Interviewer: The target is a bacterial intradiol ring-cleavage dioxygenase domain-containing protein.

Target sequence: MLRIATIIGALAVSFGASAQPSCGAPTPRDAEGPFYKAGAPLRASLAEAGTKAERLVLTGRVLARDCEPLPNALLDFWQADERGEYDNAGFRYRGQLRADAEGRYRVETVMPGLYPGRPRHIHVKVQGAAGGRVLTTQIYFGDSAAPARLVAKTGRGKGALQAAFDFVLQ

Starting nanobody: EVQLQASGGGLVQPGGSLRLSCAASGITISTAFMSWYRQAPGKQREVVATIPILGKTYYQDSVEGRFTISRDMAKNTVYLQMNSLKPEDTAVYFCNAFVPGPRAVEYWGQGTQVTVSS

The predicted pose of the binder on its target:
Amino acid sequence: MLRIATIIGALAVSFGASAQPSCGAPTPRDAEGPFYKAGAPLRASLAEAGTKAERLVLTGRVLARDCEPLPNALLDFWQADERGEYDNAGFRYRGQLRADAEGRYRVETVMPGLYPGRPRHIHVKVQGAAGGRVLTTQIYFGDSAAPARLVAKTGRGKGALQAAFDFVLQ
Amino acid sequence: EVQLQASGGGLVQPGGSLRLSCAASGITISTAFMSWYRQAPGKQREVVATIPILGKTYYQDSVEGRFTISRDMAKNTVYLQMNSLKPEDTAVYFCNAFVPGPRAVEYWGQGTQVTVSS
């Protein structure tokens, strides 16, 4: 006696396996300018102790083009102080840090002052943990002359200006 | 079109001297920060000397006292006098012009090789 099992068709819900999500084009490069100094100390706070300058918290992620986080990426920041002046003799307002296991970074600093002829900006070099190509670029704060891809999203919270900027590496 | 033509590199013994020249065209050098950068094999390019539009020249710590940046406005040329050269100074040297503004512009010259070996 052959038993015919009637299989009522189960709808196979296939997860639509498309290509990995894209984070779009890599973050554009921008001018280094003449004030970069190698060898900044490892730190996530660039502000001087006791400063009365407007505080800024800058956060974001370091990503590959496929949106995968890049853990332990090296970020090397430099900026003018709140008066628009660079410290070329020392390392004030300069610092290096590593992104975490999820590619996240957080920098505590001040809103940079206006350097003559420039909008407000923070310089950065970003490199993946394995080494290779270094992205050199700038982060801007709502200047209409700046490239749109380099303008941070800003808001207020916890008594500081908040800025968000994600890096997409090649 | 802006062009920066670097020259004067070569082979020199430790303790020797070289003078690099950067002839500019399409830009007046007094309107820009003029800099010399260098790139050693396997290293990032780094600034070694700068003449600002206004104010004092400044130098990387490792070259201060040995290197002197200068300019000749009549020739529209920037120089780097390099004295007391060390093996660590071996690199390709580049001239750079940085024009500050709302959309800052940076111009790079071709490099000139400097080799310091015994």
């Amino acid at each position: 006696m052959l038993r015919i099992a009637t299989i009522i068709g189960a709808l196979a819900v296939s997860f639509g396996a498309s290509a990995q999500p894209s984070c779009g084009a890599p973050t554009p490069r921008d001018a280094e300018g003449p004030f970069y100094k190698a060898g900044a100390p490892l730190r996530a706070s660039l502000a001087e102790a006791g400063t009365k300058a407007e505080r800024l918290v800058l956060t974001g992620r370091v990503l590959a083009r496929d949106c995968e986080p890049l853990p332990n990426a090296l970020l090397d920041f430099w900026q003018a102080d709140e008066r628009g002046e660079y410290d070329n003799a020392g390392f004030r307002y300069r610092g290096q840090l590593r992104a975490d296991a999820e590619g996240r970074y957080r920098v505590e600093t001040v809103m940079p002052g206006l350097y003559p002829g420039r909008p407000r900006h923070i310089h950065v070099k970003v490199q993946g943990a394995a080494g290779g190509r270094v992205l050199t670029t700038q982060i801007y704060f709502g200047d209409s002359a700046a490239p749109a891809r380099l303008v941070a999203k800003t808001g207020r919270g916890k008594g500081a200006l908040q800025a968000a900027f994600d890096f997409v590496l090649q | 079109e802006v062009q920066l033509q670097a020259s004067g590199g070569g082979l020199v013994q430790p303790g020797g001297s070289l003078r690099l020249s950067c002839a500019a065209s399409g830009i007046t050098i007094s309107t820009a920060f003029m800099s010399w950068y260098r790139q050693a094999p396997g290293k990032q390019r780094e600034v070694v000397a700068t003449i600002p539009i206004l104010g004092k020249t400044y130098y990387q710590d490792s070259v201060e006292g040995r290197f002197t940046i200068s300019r000749d406005m009549a020739k529209n040329t920037v120089y780097l006098q390099m004295n007391s050269l060390k093996p660590e100074d071996t690199a390709v040297y580049f001239c750079n012009a940085f024009v500050p503004g709302p959309r800052a512009v940076e111009y790079w010259g071709q490099g000139t090789q400097v080799t310091v070996s015994s």

Designer: Structures and outcomes alike are computed, not measured, with each effect drawn from a comparison of predicted interfaces.

Interviewer: Numbering each chain sequentially, the first design changes the binder's Phe33 to Asp in CDR1 and Pro100 to Gly in CDR3. What happens?

Designer: Predicted binding is reduced. In the parent, our best design so far, Phe33 rests against target Pro34 and Tyr115, and Pro100 against target Arg118. The variant has no reliable placement, and neither mutation can be blamed alone.

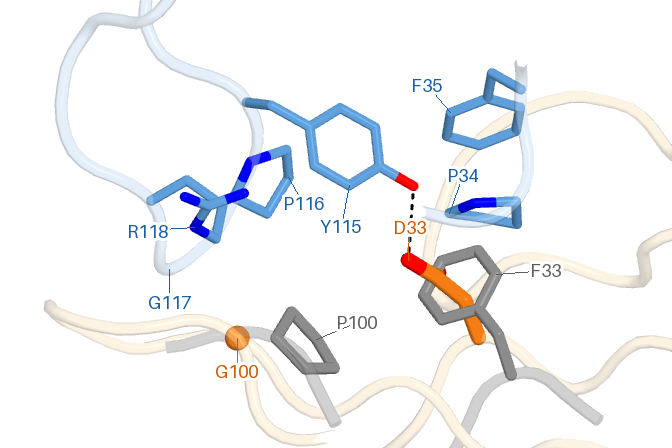
Phe33 to Asp and Pro100 to Gly near target Pro34, Tyr115 and Arg118, with old side chains gray, new ones orange and target residues blue. Throughout, dashed lines are the polar contacts of just the one model drawn; a bond that most other predictions lack is treated as absent in the text.

Interviewer: What about Phe33 to Tyr alone?

Designer: This also reduces predicted binding. The ring stays but gains a hydroxyl, which may be awkward to fit beside target Pro34 and Tyr115. The new pose is too uncertain to confirm that.

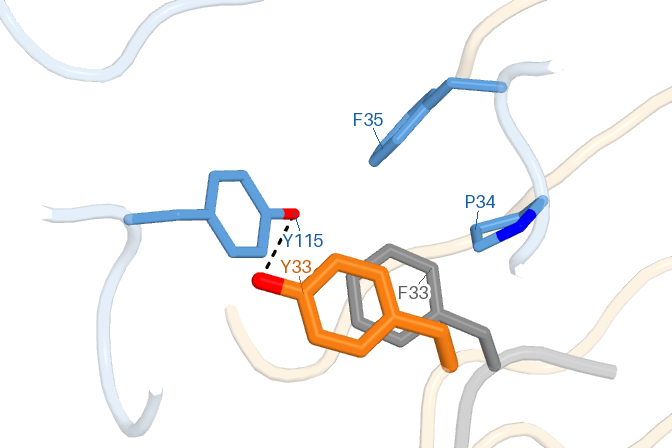
Phe33 to Tyr beside target Pro34, Phe35 and Tyr115.

Interviewer: And Tyr58 to Phe in CDR2, with Glu106 to Tyr in CDR3?

Designer: Predicted binding is greatly reduced. The parent's Tyr58 hydrogen-bonds to the target backbone at Pro34, and its Glu106 does so at Glu32 and Gly33. Removing a hydroxyl and swapping a carboxylate for a bulky ring could disturb both attachments, though no dependable pose emerges.

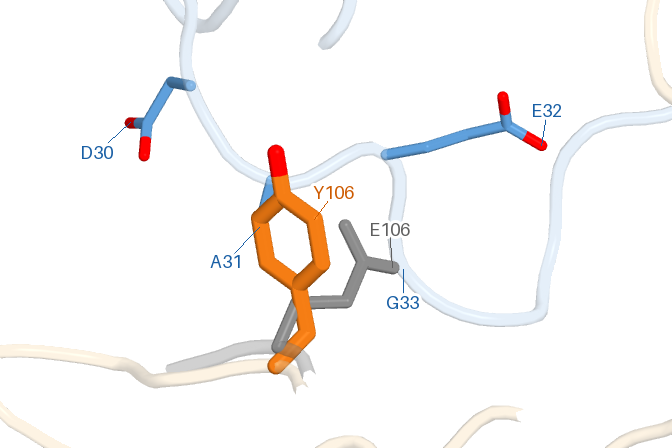
Glu106 to Tyr, laid onto the parent's pose, near target Ala31, Glu32 and Gly33.

Interviewer: How does Phe33 to Glu fare with Gly101 to Thr in CDR3?

Designer: It sharply reduces predicted binding. The binder gives up its ring against target Pro34 and Tyr115, along with a glycine whose backbone hydrogen-bonds to target Gly117 and Arg118. Branched threonine may resist that backbone shape, but the variant's contacts are uncertain.

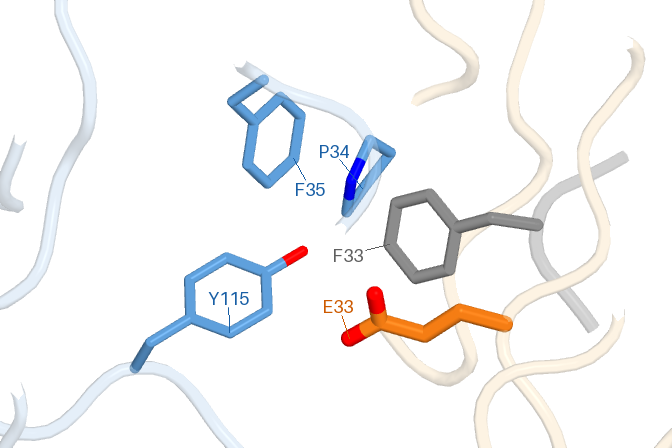
Phe33 to Glu near target Pro34, Phe35 and Tyr115.

Interviewer: What does Pro52 to Asn in CDR2 do?

Designer: Predicted binding is improved, and this design becomes the parent. Neither residue makes a consistent contact with the target, and the binder's Pro100 eases away from target Arg118, so the contacts don't explain the gain. Replacing proline might let CDR2 settle differently.

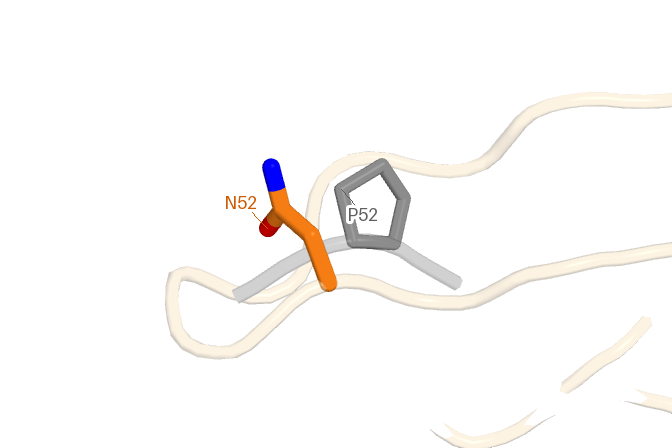
Pro52 to Asn, with no target residue close enough to be drawn.

Interviewer: With Asn52 in place, what about Phe98 to Tyr and Ala104 to Gly, both in CDR3?

Designer: Together they greatly reduce predicted binding. Phe98 lies against target Ala31, Gly33 and Pro34, while Ala104 only grazes the target. A hydroxyl may crowd that close fit, and glycine may loosen the loop, but there is no trustworthy pose to check.

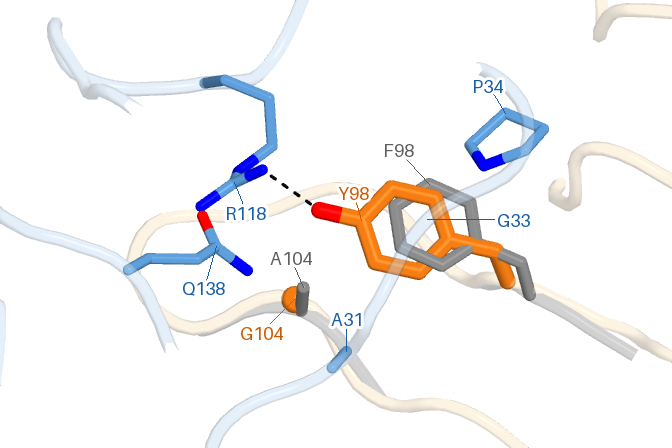
Phe98 to Tyr and Ala104 to Gly near target Ala31, Gly33, Pro34 and Arg118.

Interviewer: Suppose Ala104 to Gly comes with Gly101 to Asp instead.

Designer: Again predicted binding is greatly reduced. The parent's Gly101 backbone hydrogen-bonds to target Arg118. Aspartate could in principle pair with that arginine, but this variant cannot be placed with confidence. Moving the glycine may change which shapes the loop can take.

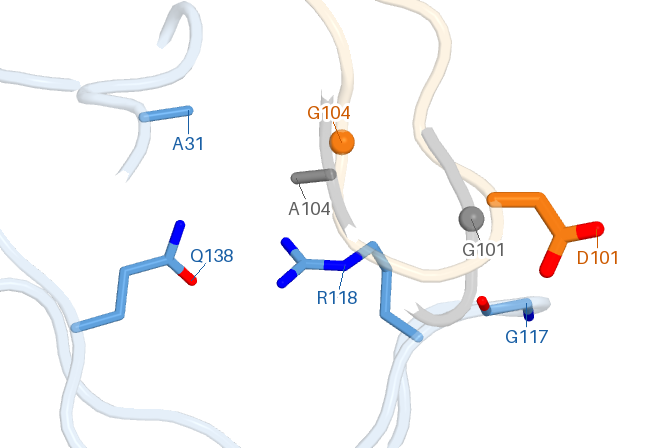
Gly101 to Asp and Ala104 to Gly near target Ala31, Gly117, Arg118 and Gln138.

Interviewer: And Gly101 to Ala with Arg103 to Ser, in the same loop?

Designer: The reduction in predicted binding is large. Arg103 only brushes target Ala145, so it has little direct contact to lose. Even a methyl at binder position 101 might disturb the backbone bond to target Arg118, though the pose is unresolved and either mutation could matter.

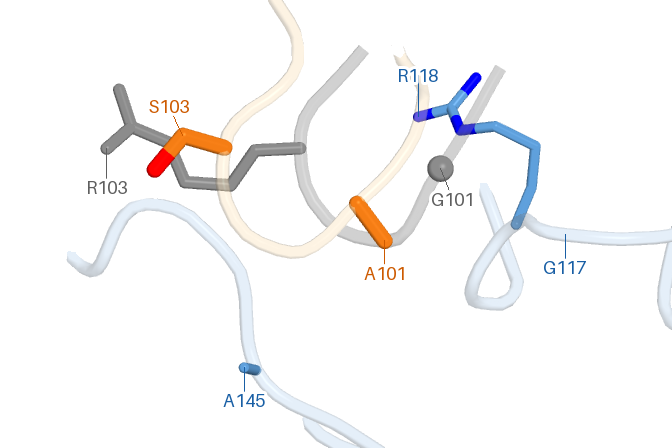
Gly101 to Ala and Arg103 to Ser near target Gly117, Arg118 and Ala145.

Interviewer: What about Gly101 to His with Arg103 to Lys?

Designer: Predicted binding is much reduced here too, with no reliable pose. Lysine keeps the binder's positive charge near target Ala145, so charge loss cannot explain both results. The shared change is replacing Gly101, which suggests that this version of the loop prefers glycine.

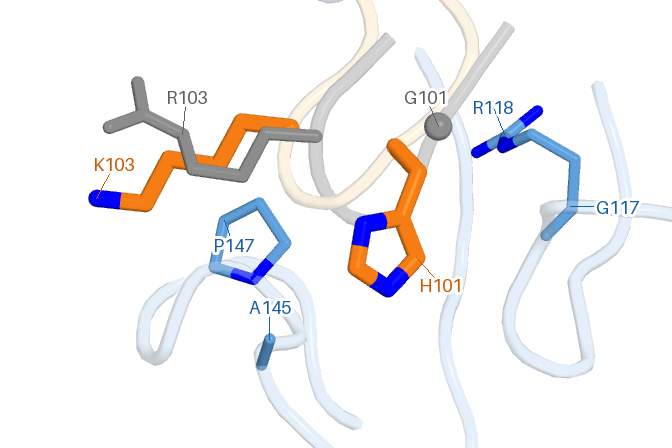
Gly101 to His and Arg103 to Lys near target Gly117, Arg118, Ala145 and Pro147.

Interviewer: Next come Phe33 to Asp and Pro100 to Gly again, now alongside Asn52. What is the result?

Designer: Predicted binding is greatly improved, and both mutations carry forward. Where Phe33 lay against target Pro34 and Tyr115, Asp33 touches Tyr115 and hydrogen-bonds to it, a natural pairing for a carboxylate and a tyrosine. Gly100 only skims the target, as Pro100 did. The binder's Val47 now meets target Pro34, and its Ile53 and Leu54 meet target Pro116, although its Glu106 loses its bonds to the target backbone.

This same pair reduces predicted binding when Pro52 is present, so its effect depends on position 52. Perhaps removing both prolines lets the binder reseat its loops.

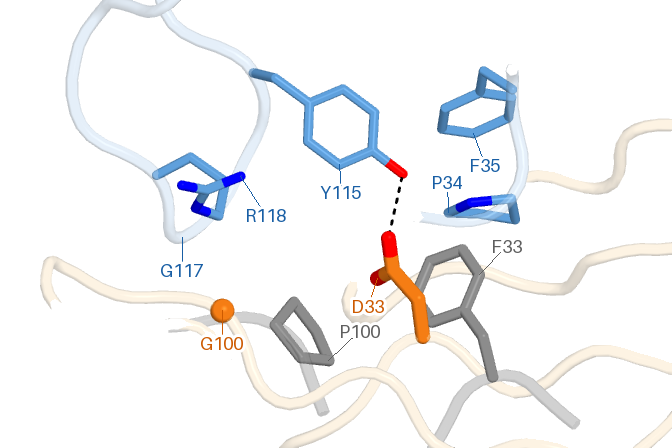
Phe33 to Asp and Pro100 to Gly near target Pro34, Tyr115, Gly117 and Arg118.

Interviewer: How does that parent respond to Tyr58 to Val?

Designer: Its predicted binding is reduced. Valine still touches target Phe35 and Asn88, as tyrosine does, so the contact partners don't explain it. The smaller side chain probably covers that surface less fully.

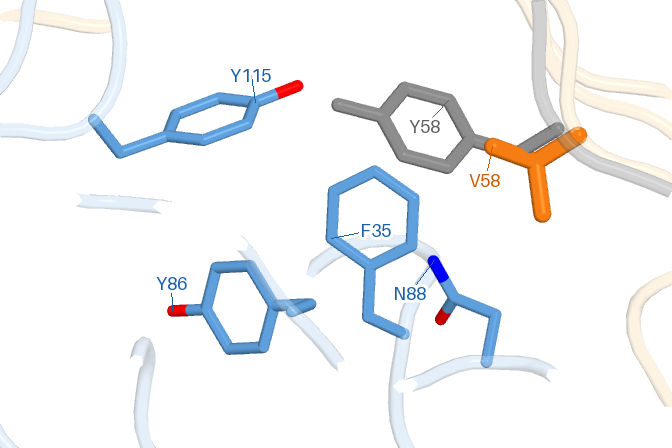
Tyr58 to Val near target Phe35, Tyr86 and Asn88.

Interviewer: And Gly101 to Asp with Ala104 to Arg?

Designer: The pair improves predicted binding and gives us a new parent. Asp101 keeps glycine's backbone bond to target Gly117, makes a salt bridge with Arg118 in place of a backbone bond, and touches Pro119. Where alanine scarcely reached, Arg104 forms a salt bridge with target Asp30 and hydrogen-bonds to Tyr140, despite lying against the like-charged Arg118. The binder's Glu106 regains its bond to target Gly33, while some CDR3 packing is lost.

Matching the target's charges plausibly outweighs those costs. Asp101 fares differently than before, but both its partner mutation and the parent have changed.

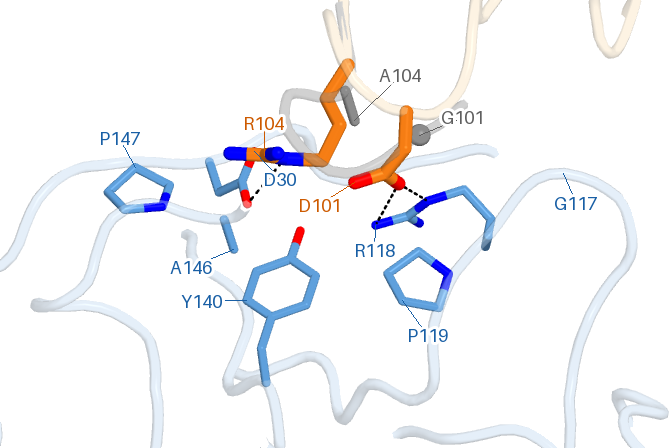
Gly101 to Asp and Ala104 to Arg near target Asp30, Arg118, Pro119 and Tyr140.

Interviewer: What does Tyr58 to Phe do by itself?

Designer: It reduces predicted binding. The ring still meets target Phe35 and Asn88, but in this parent Tyr58 also hydrogen-bonds to target Glu85, which phenylalanine cannot do. The bond from binder Glu106 to target Gly33 disappears too. The hydroxyl appears to matter.

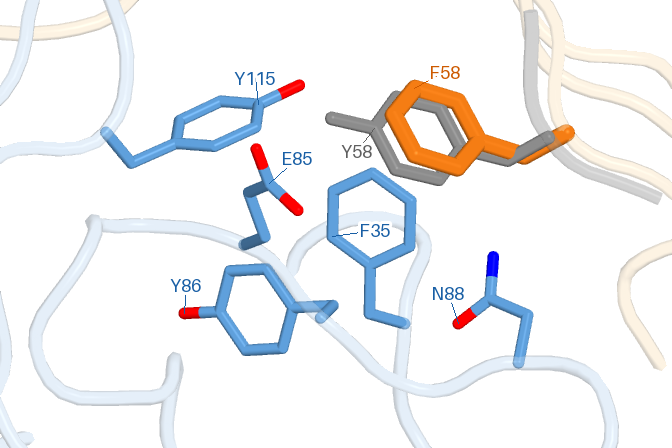
Tyr58 to Phe near target Phe35, Glu85 and Asn88.

Interviewer: What about Leu54 to Lys in CDR2, with Arg104 to Gly?

Designer: Predicted binding is reduced. Lys54 keeps leucine's contact with target Pro116, but Gly104 loses the salt bridge to target Asp30 and the bond to Tyr140. The binder's Asp101 also loses its bridge to target Arg118, which gains a bond from the backbone of binder Gly100. Arg104 may therefore help position Asp101, though a cost from Lys54 cannot be excluded.

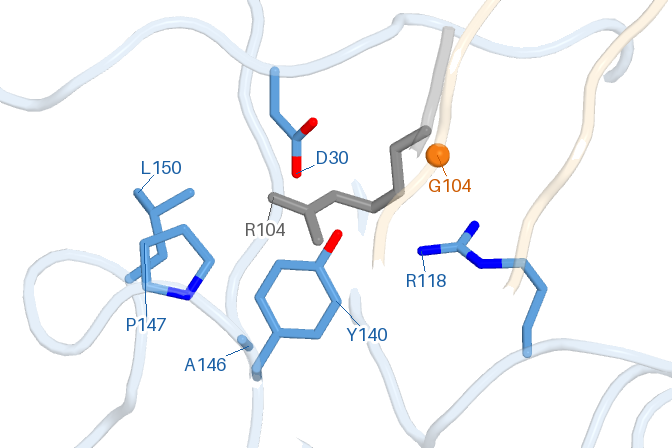
Arg104 to Gly near target Asp30, Arg118 and Tyr140.

Interviewer: And Thr50 to Pro in CDR2, with Glu106 to Gln?

Designer: Predicted binding is improved, and both are kept. Pro50 retains threonine's contact with target Pro34 and adds Phe35, nonpolar neighbors that suit its ring. Gln106 keeps the backbone bond to target Gly33 and now nestles against it, and a neutral amide may sit more easily by this acidic loop. The binder's Tyr58 reaches target Tyr86, its Tyr59 bonds backbone to backbone with target Ala89, and its Phe98 again touches target Gly33. In exchange, Asp101 loses its bond to target Gly117, and Arg104 sits less snugly on target Tyr140. Neither mutation can take sole credit.

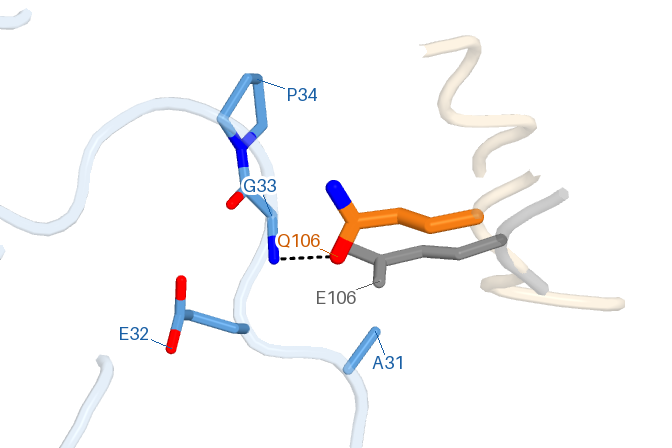
Glu106 to Gln near target Ala31, Glu32, Gly33 and Pro34.

Interviewer: Which design is best overall?

Designer: That one, with predicted binding greatly improved over the start and a confidently modelled interface. It carries Phe33 to Asp, Thr50 to Pro, Pro52 to Asn, Pro100 to Gly, Gly101 to Asp, Ala104 to Arg and Glu106 to Gln.

Final sequence: EVQLQASGGGLVQPGGSLRLSCAASGITISTADMSWYRQAPGKQREVVAPINILGKTYYQDSVEGRFTISRDMAKNTVYLQMNSLKPEDTAVYFCNAFVGDPRRVQYWGQGTQVTVSS

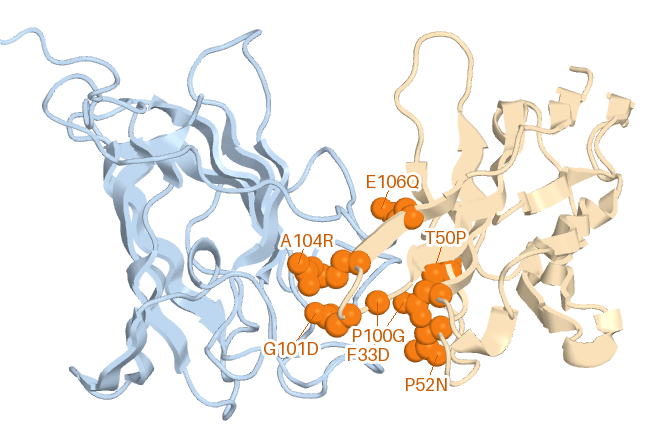
The whole final complex, with the target pale blue, the binder pale orange and side chains that differ from the start as orange spheres.

Interviewer: So what does this target want from a binder?

Designer: The predictions favor nonpolar cover for the target loop around Pro34 and Phe35, supplied by binder Val47, Pro50, Tyr58 and Phe98, with binder Tyr37 and Gln106 hydrogen-bonding to the backbone of target Gly33. At binder position 58 they favor tyrosine, whose hydroxyl joins binder Lys56 in engaging target Glu85.

Across the rest of the site, they favor a short hydrogen-bond acceptor, binder Asp33, at target Tyr115, and the hydrophobic Ile53 and Leu54 over target Pro116. They also favor opposite charges, with binder Asp101 facing target Arg118 and binder Arg104 facing target Asp30.

They disfavor valine or phenylalanine at binder position 58, tyrosine at 33 in the starting design, and the combinations containing Tyr98, Tyr106 or Gly104. Context matters as well: Asp33 with Gly100 improves predicted binding only once Asn52 is present, and replacing Gly101 is favored only after those changes, as aspartate alongside Arg104.